# Designing a nanobody against a TfoX/Sxy family protein

The target is a TfoX/Sxy family protein from Pseudomonadota.

Target sequence: MAVSEDYVDYVRELLAWVTGLGSKRMFGGVGMSSEGVSFAVLIDDTLYLKADDRNRPMFEAGGAEIFSYQRQGKTQTMSYWSVPGDVLEDPDLLRQWAETALDAAFRAKR

Starting nanobody, numbered sequentially along the chain: EVQLVESGGGLVQAGGSLRLSCVASGIDFETSTMAWYRQPPGNERDWVATILRSRIRYADSVKGRFTVSRDNAKNTLYLQMNSLEPEDTATYYCWDAKNQIWGQGTLVTVSS

Modelled complex:
């Protein structure tokens, strides 16, 4: 359950437009932030974006899956949803999805 | 101002057909990801279908009976519903991903 440095570099290139983009190792993967506010995680060479009630329909409609993991024998989830390959490979769609995740992240900081 | 307006709902007998429309204003309709959702009485809003670029996806419960199409010249998203069943009774909503907005909904009632 790791993320390759090549994948991290790849995603950083795709998200280079994000203001104050940062990354740091966290919980078996890499967390990504904009101006210190977390909006994405990279786990198992998969990009997950932050969701709340407002942007969750986008992930459901796009066929994304909520991130889940095992903790003490129980399945846990975080409000982060996968980016499907066809979205990841489309710069305009990826930006659209990432922008809604940034919005969700900044709403949570309020 | 960005707005979505659904229409075409009504009462129909089981086995019948309806065509819903969602007219969009104030958005770049051709590049937007759009979806249909429905909310059965007393239940959560459920995903029905999506148009995302060249990909169209349907929920298993409607696959083969419902068809999504888009008329870019009219800024209109359509949902053609065939072989309707009482379980299809719901308020149907269109949703736009770019602006993260919902329409007001249109009620579809399927009687046996």
């Amino acid at each position: 359950m790791a993320v390759s440095e090549d994948y991290v570099d790849y995603v950083r290139e795709l998200l280079a437009w994000v203001t104050g983009l940062g990354s740091k190792r966290m919980f078996g993967g890499v967390g990504m932030s904009s101006e210190g506010v977390s909006f994405a995680v990279l786990i198992d060479d998969t990009l997950y974006l932050k969701a709340d009630d407002r942007n969750r329909p986008m992930f459901e409609a796009g066929g994304a899956e909520i991130f889940s993991y095992q903790r003490q024998g129980k399945t846990q989830t975080m409000s982060y949803w996968s980016v499907p390959g066809d979205v990841l490979e489309d710069p305009d769609l990826l930006r659209q999805w990432a922008e809604t995740a940034l919005d969700a992240a900044f709403r949570a900081k309020r | 101002e960005v707005q979505l307006v659904e229409s075409g709902g009504g009462l129909v007998q089981a086995g019948g057909s309806l065509r819903l429309s969602c007219v969009a204003s104030g958005i770049d309709f051709e590049t937007s990801t759009m979806a249909w959702y429905r909310q059965p009485p007393g239940n959560e809003r459920d995903w029905v279908a999506t148009i995302l670029r060249s990909r169209i996806r349907y929920a298993d419960s409607v696959k083969g009976r419902f068809t999504v199409s888009r008329d870019n010249a009219k800024n209109t998203l359509y949902l053609q519903m065939n072989s309707l069943e009482p379980e299809d009774t719901a308020t149907y909503y269109c949703w736009d991903a770019k602006n993260q907005i919902w329409g007001q909904g249109t009620l579809v009632t399927v009687s046996s």

None of these binders has been made or assayed, so all structures and outcomes are predictions.

## Q100→L

Q: What happens when binder Q100, in CDR3, becomes leucine?

A: The calculation favors the mutant, and L100 is kept. The starting nanobody has no reliable placement, whereas this one docks with L100 against target R54, N55 and T100. Leucine probably suits the nonpolar parts of these side chains.

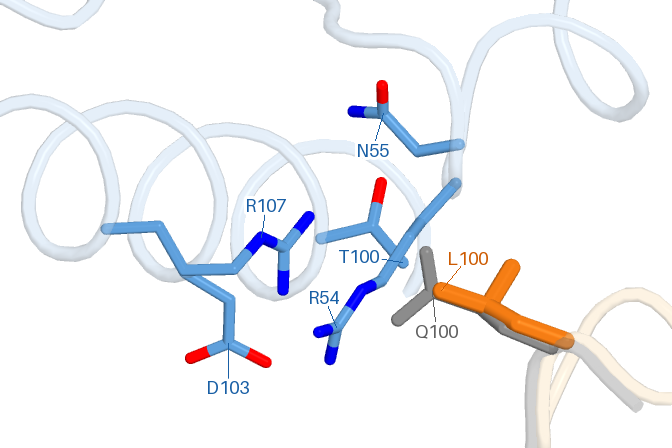
Q100→L, with the old side chain gray, the new one orange, and target residues, including R54, N55 and T100, blue. Here and below, any dashes link polar atoms that lie close in one sampled model; only those that persist from model to model count as bonds in the text.

## L52→Y + K98→R

Q: How does the binder fare with tyrosine at 52 in CDR2 and arginine at 98 in CDR3?

A: The pair is favored and carried forward. Y52 rests on target L93 as leucine did, while R98 lies against target Q96, which lysine only grazed. Binder R53 loses its salt bridge to target D90. Fuller packing may explain the gain, but neither mutation can be credited alone.

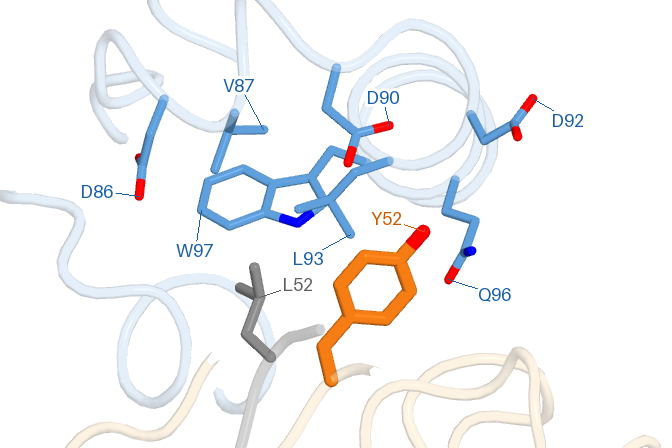
L52→Y near target D90, L93 and Q96.

## Y52→G + R53→L

Q: What if binder Y52 becomes glycine and R53 becomes leucine?

A: This mutant is disfavored against the best design so far. Position 52 leaves target L93, and position 53 gives up its current salt bridge, to target D92. Binder A97 gains a backbone hydrogen bond to target Q96, and binder L100 trades target R54 for T100, apparently without making up the loss.

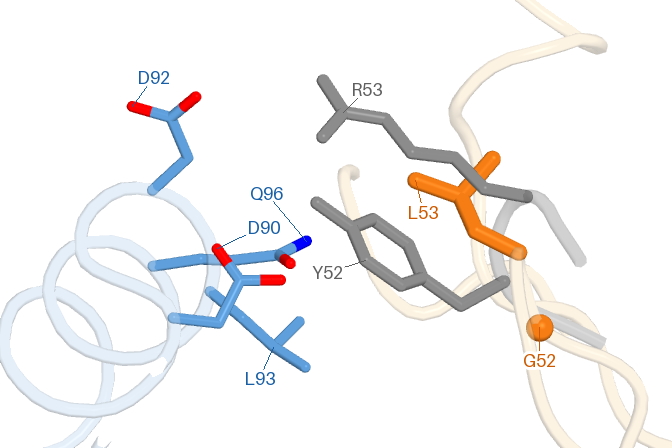
Y52→G + R53→L with target D90, D92, L93 and Q96.

## R53→K

Q: How does lysine compare with arginine at binder position 53?

A: The calculation finds little difference, so R53 stays. Lysine keeps the positive charge but only brushes target D92, suggesting that the salt bridge itself is dispensable.

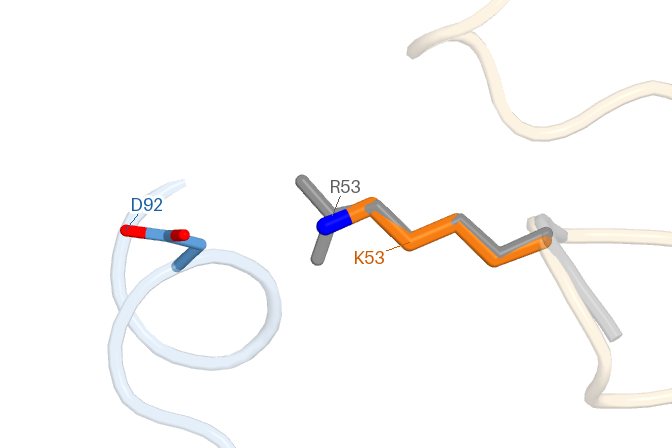
R53→K beside target D92.

## L100→A

Q: What does alanine do at binder position 100?

A: It is disfavored, and L100 remains. Leucine sits against target R54 and N55, while the mutant cannot be placed reliably. With glutamine also faring worse, this position seems to need both size and hydrophobicity.

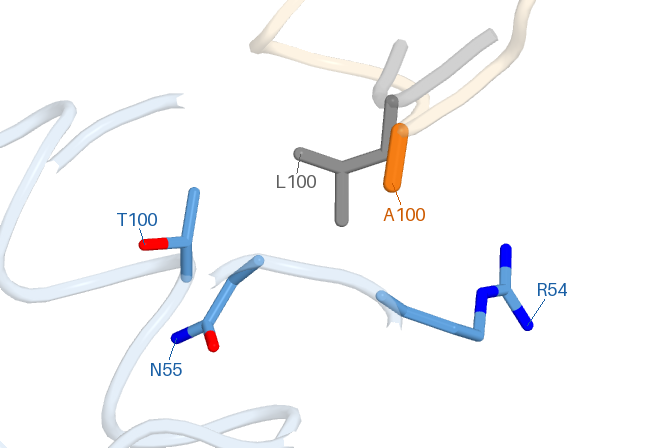
L100→A with target R54, N55 and T100.

## R53→G

Q: What if binder R53 becomes glycine?

A: The calculation strongly disfavors it, so arginine is retained. R53 pairs with target D92, whereas the mutant has no dependable binding geometry. Since lysine is tolerated, lost charge or added loop flexibility is a likelier cause than the missing salt bridge.

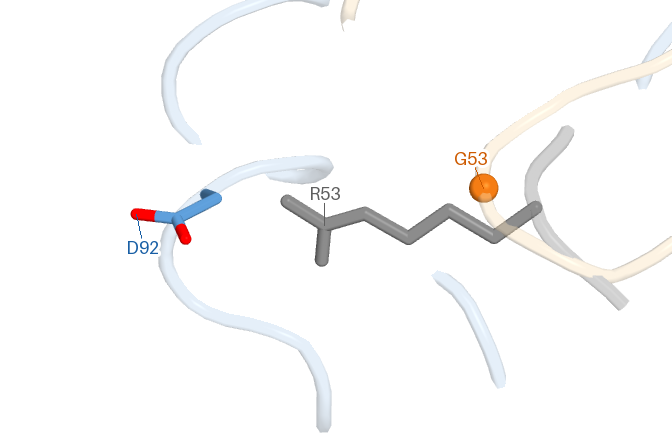
R53→G beside target D92.

## A97→S

Q: How does serine fare in place of binder A97, in CDR3?

A: It is strongly favored and joins the best design so far. Alanine lightly touches target M58 and T100, and serine lightly touches target Q96. These faint contacts do not explain so large a gain.

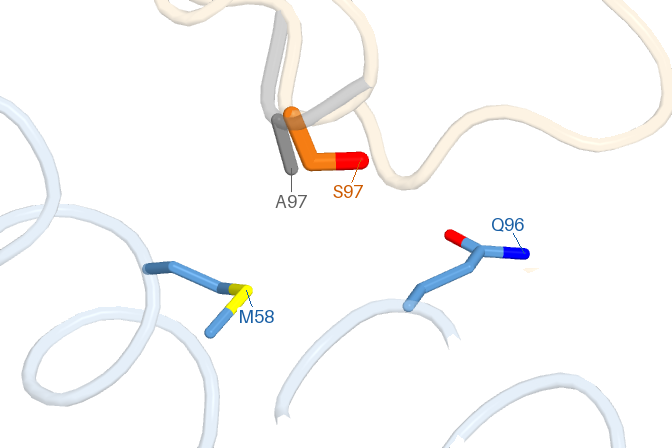
A97→S with target M58 and Q96.

## Y52→T

Q: What happens with threonine at binder position 52?

A: The mutant is strongly disfavored and set aside. Threonine loses tyrosine's contact with target L93, probably because it is too short. Binder T31 also loses its backbone hydrogen bond to target Q96, and binder R55 and R57 let go of target G62, although binder S97 gains hydrogen bonding to target Q96.

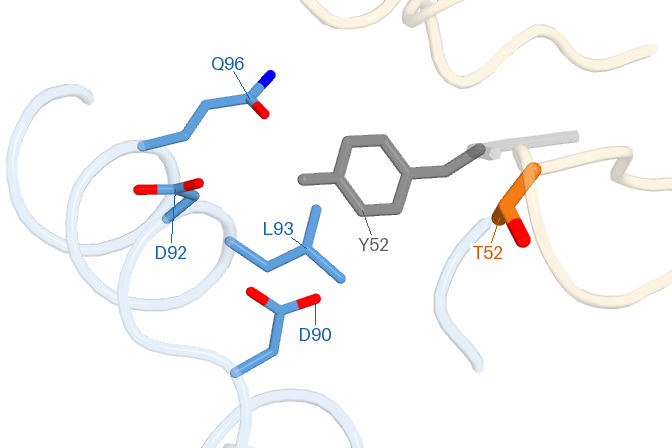
Y52→T with target D90, D92, L93 and Q96.

## F29→V

Q: What is the effect of valine in place of binder F29, in CDR1?

A: The calculation disfavors it, and F29 stays. Neither residue holds a contact with the target, yet binder R55 shifts from target G62 and D86 to D90. The effect may be indirect, with phenylalanine supporting the shape of the binder's loops.

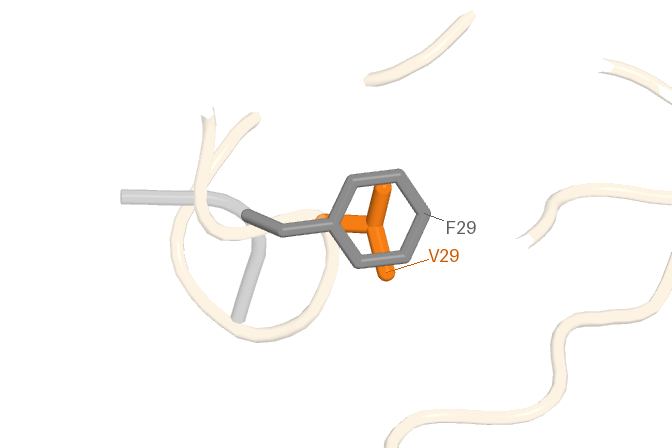
F29→V, with no target residue near enough to draw.

## R55→Y

Q: How does tyrosine compare with binder R55, in CDR2?

A: It is strongly disfavored, so R55 is kept. Arginine forms a salt bridge with target D86 and a hydrogen bond to the backbone of target G62, while the mutant finds no convincing placement. This acidic region probably prefers a flexible, positive side chain to a neutral ring.

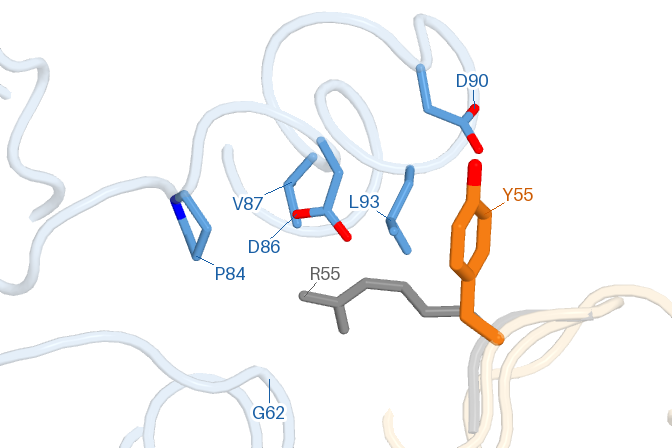
R55→Y overlaid on the earlier design's pose, near target G62, D86 and D90.

## Y52→N

Q: What does asparagine do at binder position 52?

A: The calculation strongly disfavors it, leaving Y52 in place. Contact with target L93 disappears, as does the backbone hydrogen bond from binder T31 to target Q96. Like glycine and threonine, asparagine seems too small to cover this hydrophobic spot.

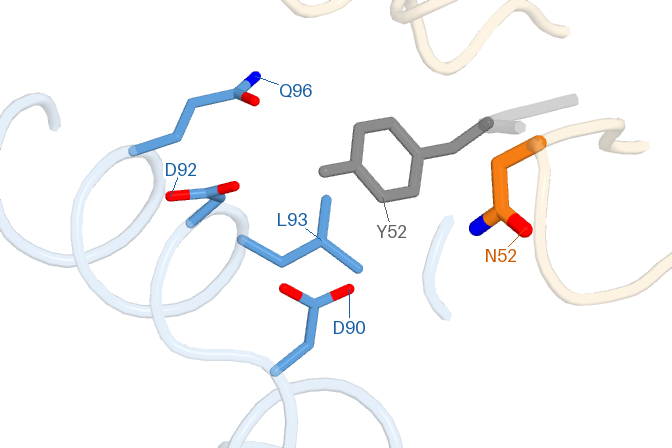
Y52→N with target D90, D92, L93 and Q96.

## A35→L + T50→S + R57→Y

Q: What if the binder takes leucine at 35, serine at 50 and tyrosine at 57?

A: The combination is strongly disfavored and dropped. Beforehand, binder A35 grazes target A61, binder T50 and R57 hydrogen-bond to that residue's backbone, and they lean on target A61 and G62, respectively. The mutant has no reliable docking. Crowding or lost hydrogen bonds could be responsible, but the mutations' effects cannot be separated.

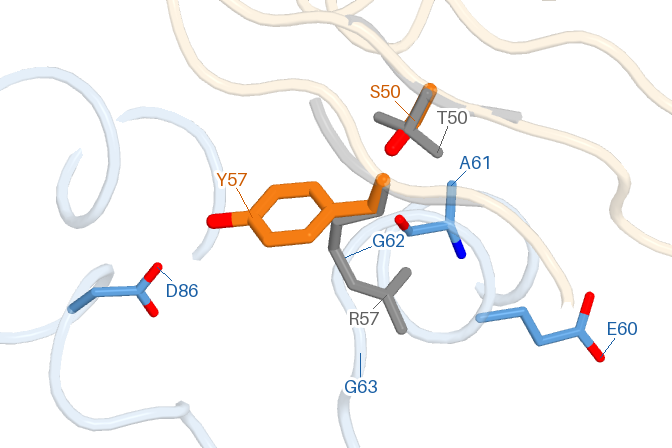
T50→S + R57→Y overlaid on the earlier design's pose, near target E60, A61 and G62.

## T33→M + R53→K + I56→L

Q: What if the binder takes methionine at 33, lysine at 53 and leucine at 56?

A: The calculation favors this mutant, which becomes the best design so far. In CDR1, T33 only skims target L93 and Q96, whereas M33 nestles against target M58, A61, G62 and W97. K53 exchanges the salt bridge with target D92 for a faint touch on D90, and position 56 makes no lasting contact either way.

Binder Y52 gains a hydrogen bond to target D90, and binder R55 gains a salt bridge there while losing its bond to target G62. Methionine filling a largely nonpolar patch is a plausible reason for the gain, though no mutant isolates it.

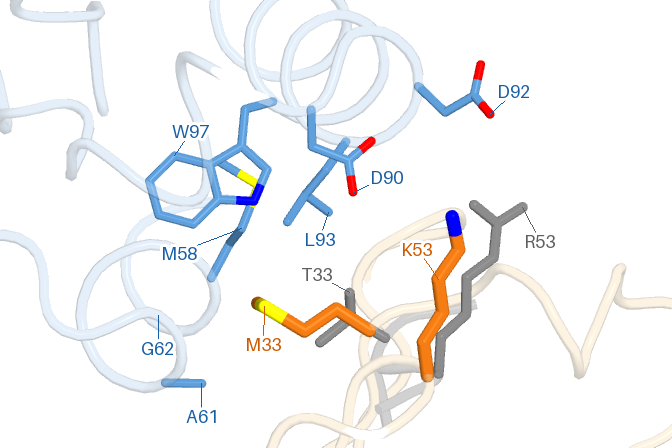
T33→M + R53→K with target M58, A61, G62, D90, D92 and W97.

## M33→I + S97→F

Q: How do isoleucine at binder position 33 and phenylalanine at 97 fare?

A: Together they are strongly disfavored, and neither is kept. M33 covers the patch around target M58 and W97, and S97 lightly touches target M58, Q96 and T100, but the mutant's placement is uncertain. Branched isoleucine may fit poorly, phenylalanine may be too bulky, or both.

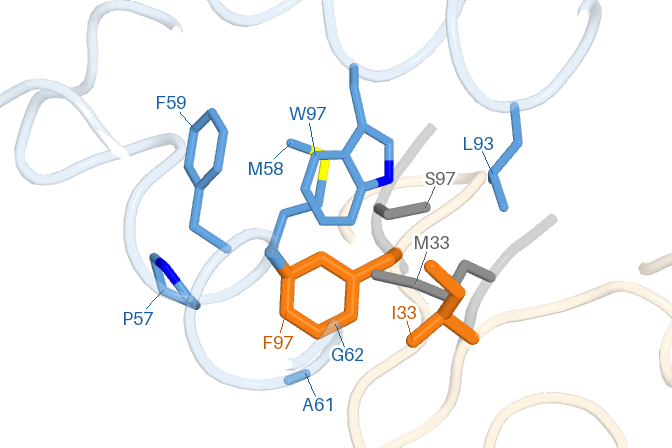
M33→I + S97→F near target M58, A61 and W97.

## Y52→R + R57→Y

Q: What happens when binder positions 52 and 57 swap side chains?

A: The calculation strongly disfavors the swap, and it is discarded. R52 still meets target L93 and forms salt bridges with target D86 and D90. Y57 hydrogen-bonds to target D86 instead of holding A61 and G62. Meanwhile, binder M33 loses target A61 and W97, and binder R55 loses its salt bridge to target D90. The new polar contacts apparently cannot replace those lost.

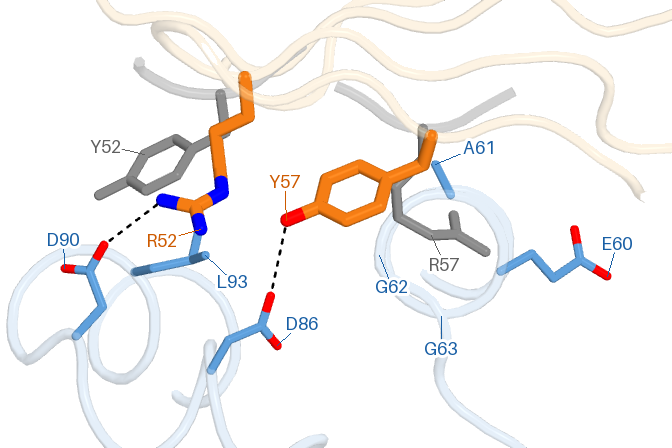
Y52→R + R57→Y with target A61, G62, D86, D90 and L93.

## R55→K

Q: How does lysine compare with arginine at binder position 55?

A: The two come out about level, so R55 stays. Arginine's salt bridge with target D90 gives way to a glancing contact with target D86. Given tyrosine's result, positive charge may matter more than a particular pairing.

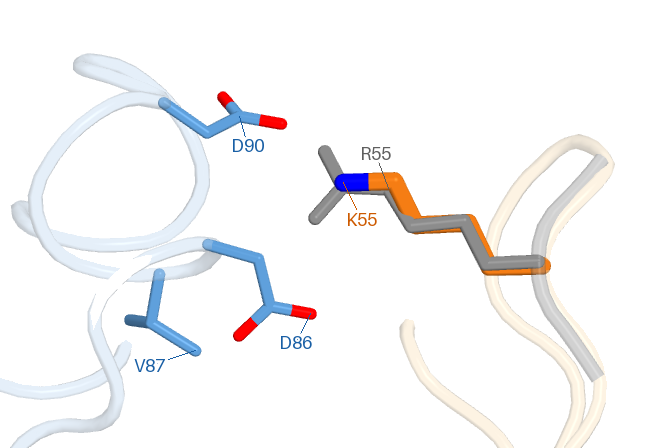
R55→K with target D86, V87 and D90.

## E30→G

Q: What does glycine do in place of binder E30, in CDR1?

A: The calculation has no clear preference, and E30 is retained. Neither residue keeps contact with the target, which fits the neutral result.

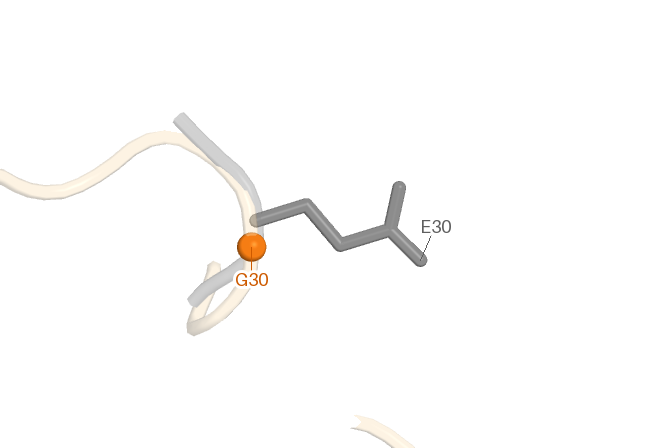
E30→G, with no target residue near enough to draw.

## The final design

The best design overall carries T33→M + L52→Y + R53→K + I56→L + A97→S + K98→R + Q100→L. The calculation strongly favors it over the start and predicts its interface with confidence.

Final sequence: EVQLVESGGGLVQAGGSLRLSCVASGIDFETSMMAWYRQPPGNERDWVATIYKSRLRYADSVKGRFTVSRDNAKNTLYLQMNSLEPEDTATYYCWDSRNLIWGQGTLVTVSS

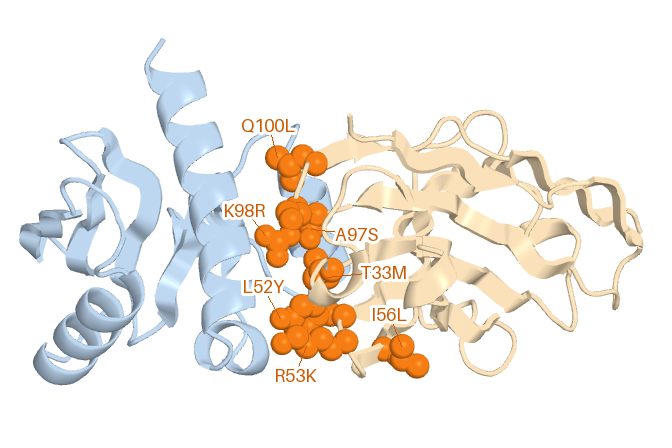
The whole final complex, with the target pale blue, the binder pale orange, and side chains that differ from the start as orange spheres.

## What this target wants from a binder

The predictions favor substantial side chains that pack closely: binder L100 on target R54, N55 and T100, and binder Y52 on target L93, with a hydrogen bond to target D90. Binder M33, near target M58 and W97, and binder R98, on target Q96, fit this pattern, though each arrives alongside other mutations. Serine is preferred at binder position 97, and either arginine or lysine serves at 53 and 55, facing the target's aspartates.

Unchanged residues complete the modelled interface. Binder T50 and R57 hydrogen-bond to the backbone of target A61, and the backbone of binder T31 bonds to target Q96. The binder's aromatic Y37, W47, W95 and W102 line the target helix from P57 to A61.

The predictions argue against small residues at binder positions 52 and 100, glycine at 53, tyrosine at 55 and valine at 29. They also disfavor the tested combinations that replace binder R57 or add bulk at 35 or 97, even when new salt bridges appear.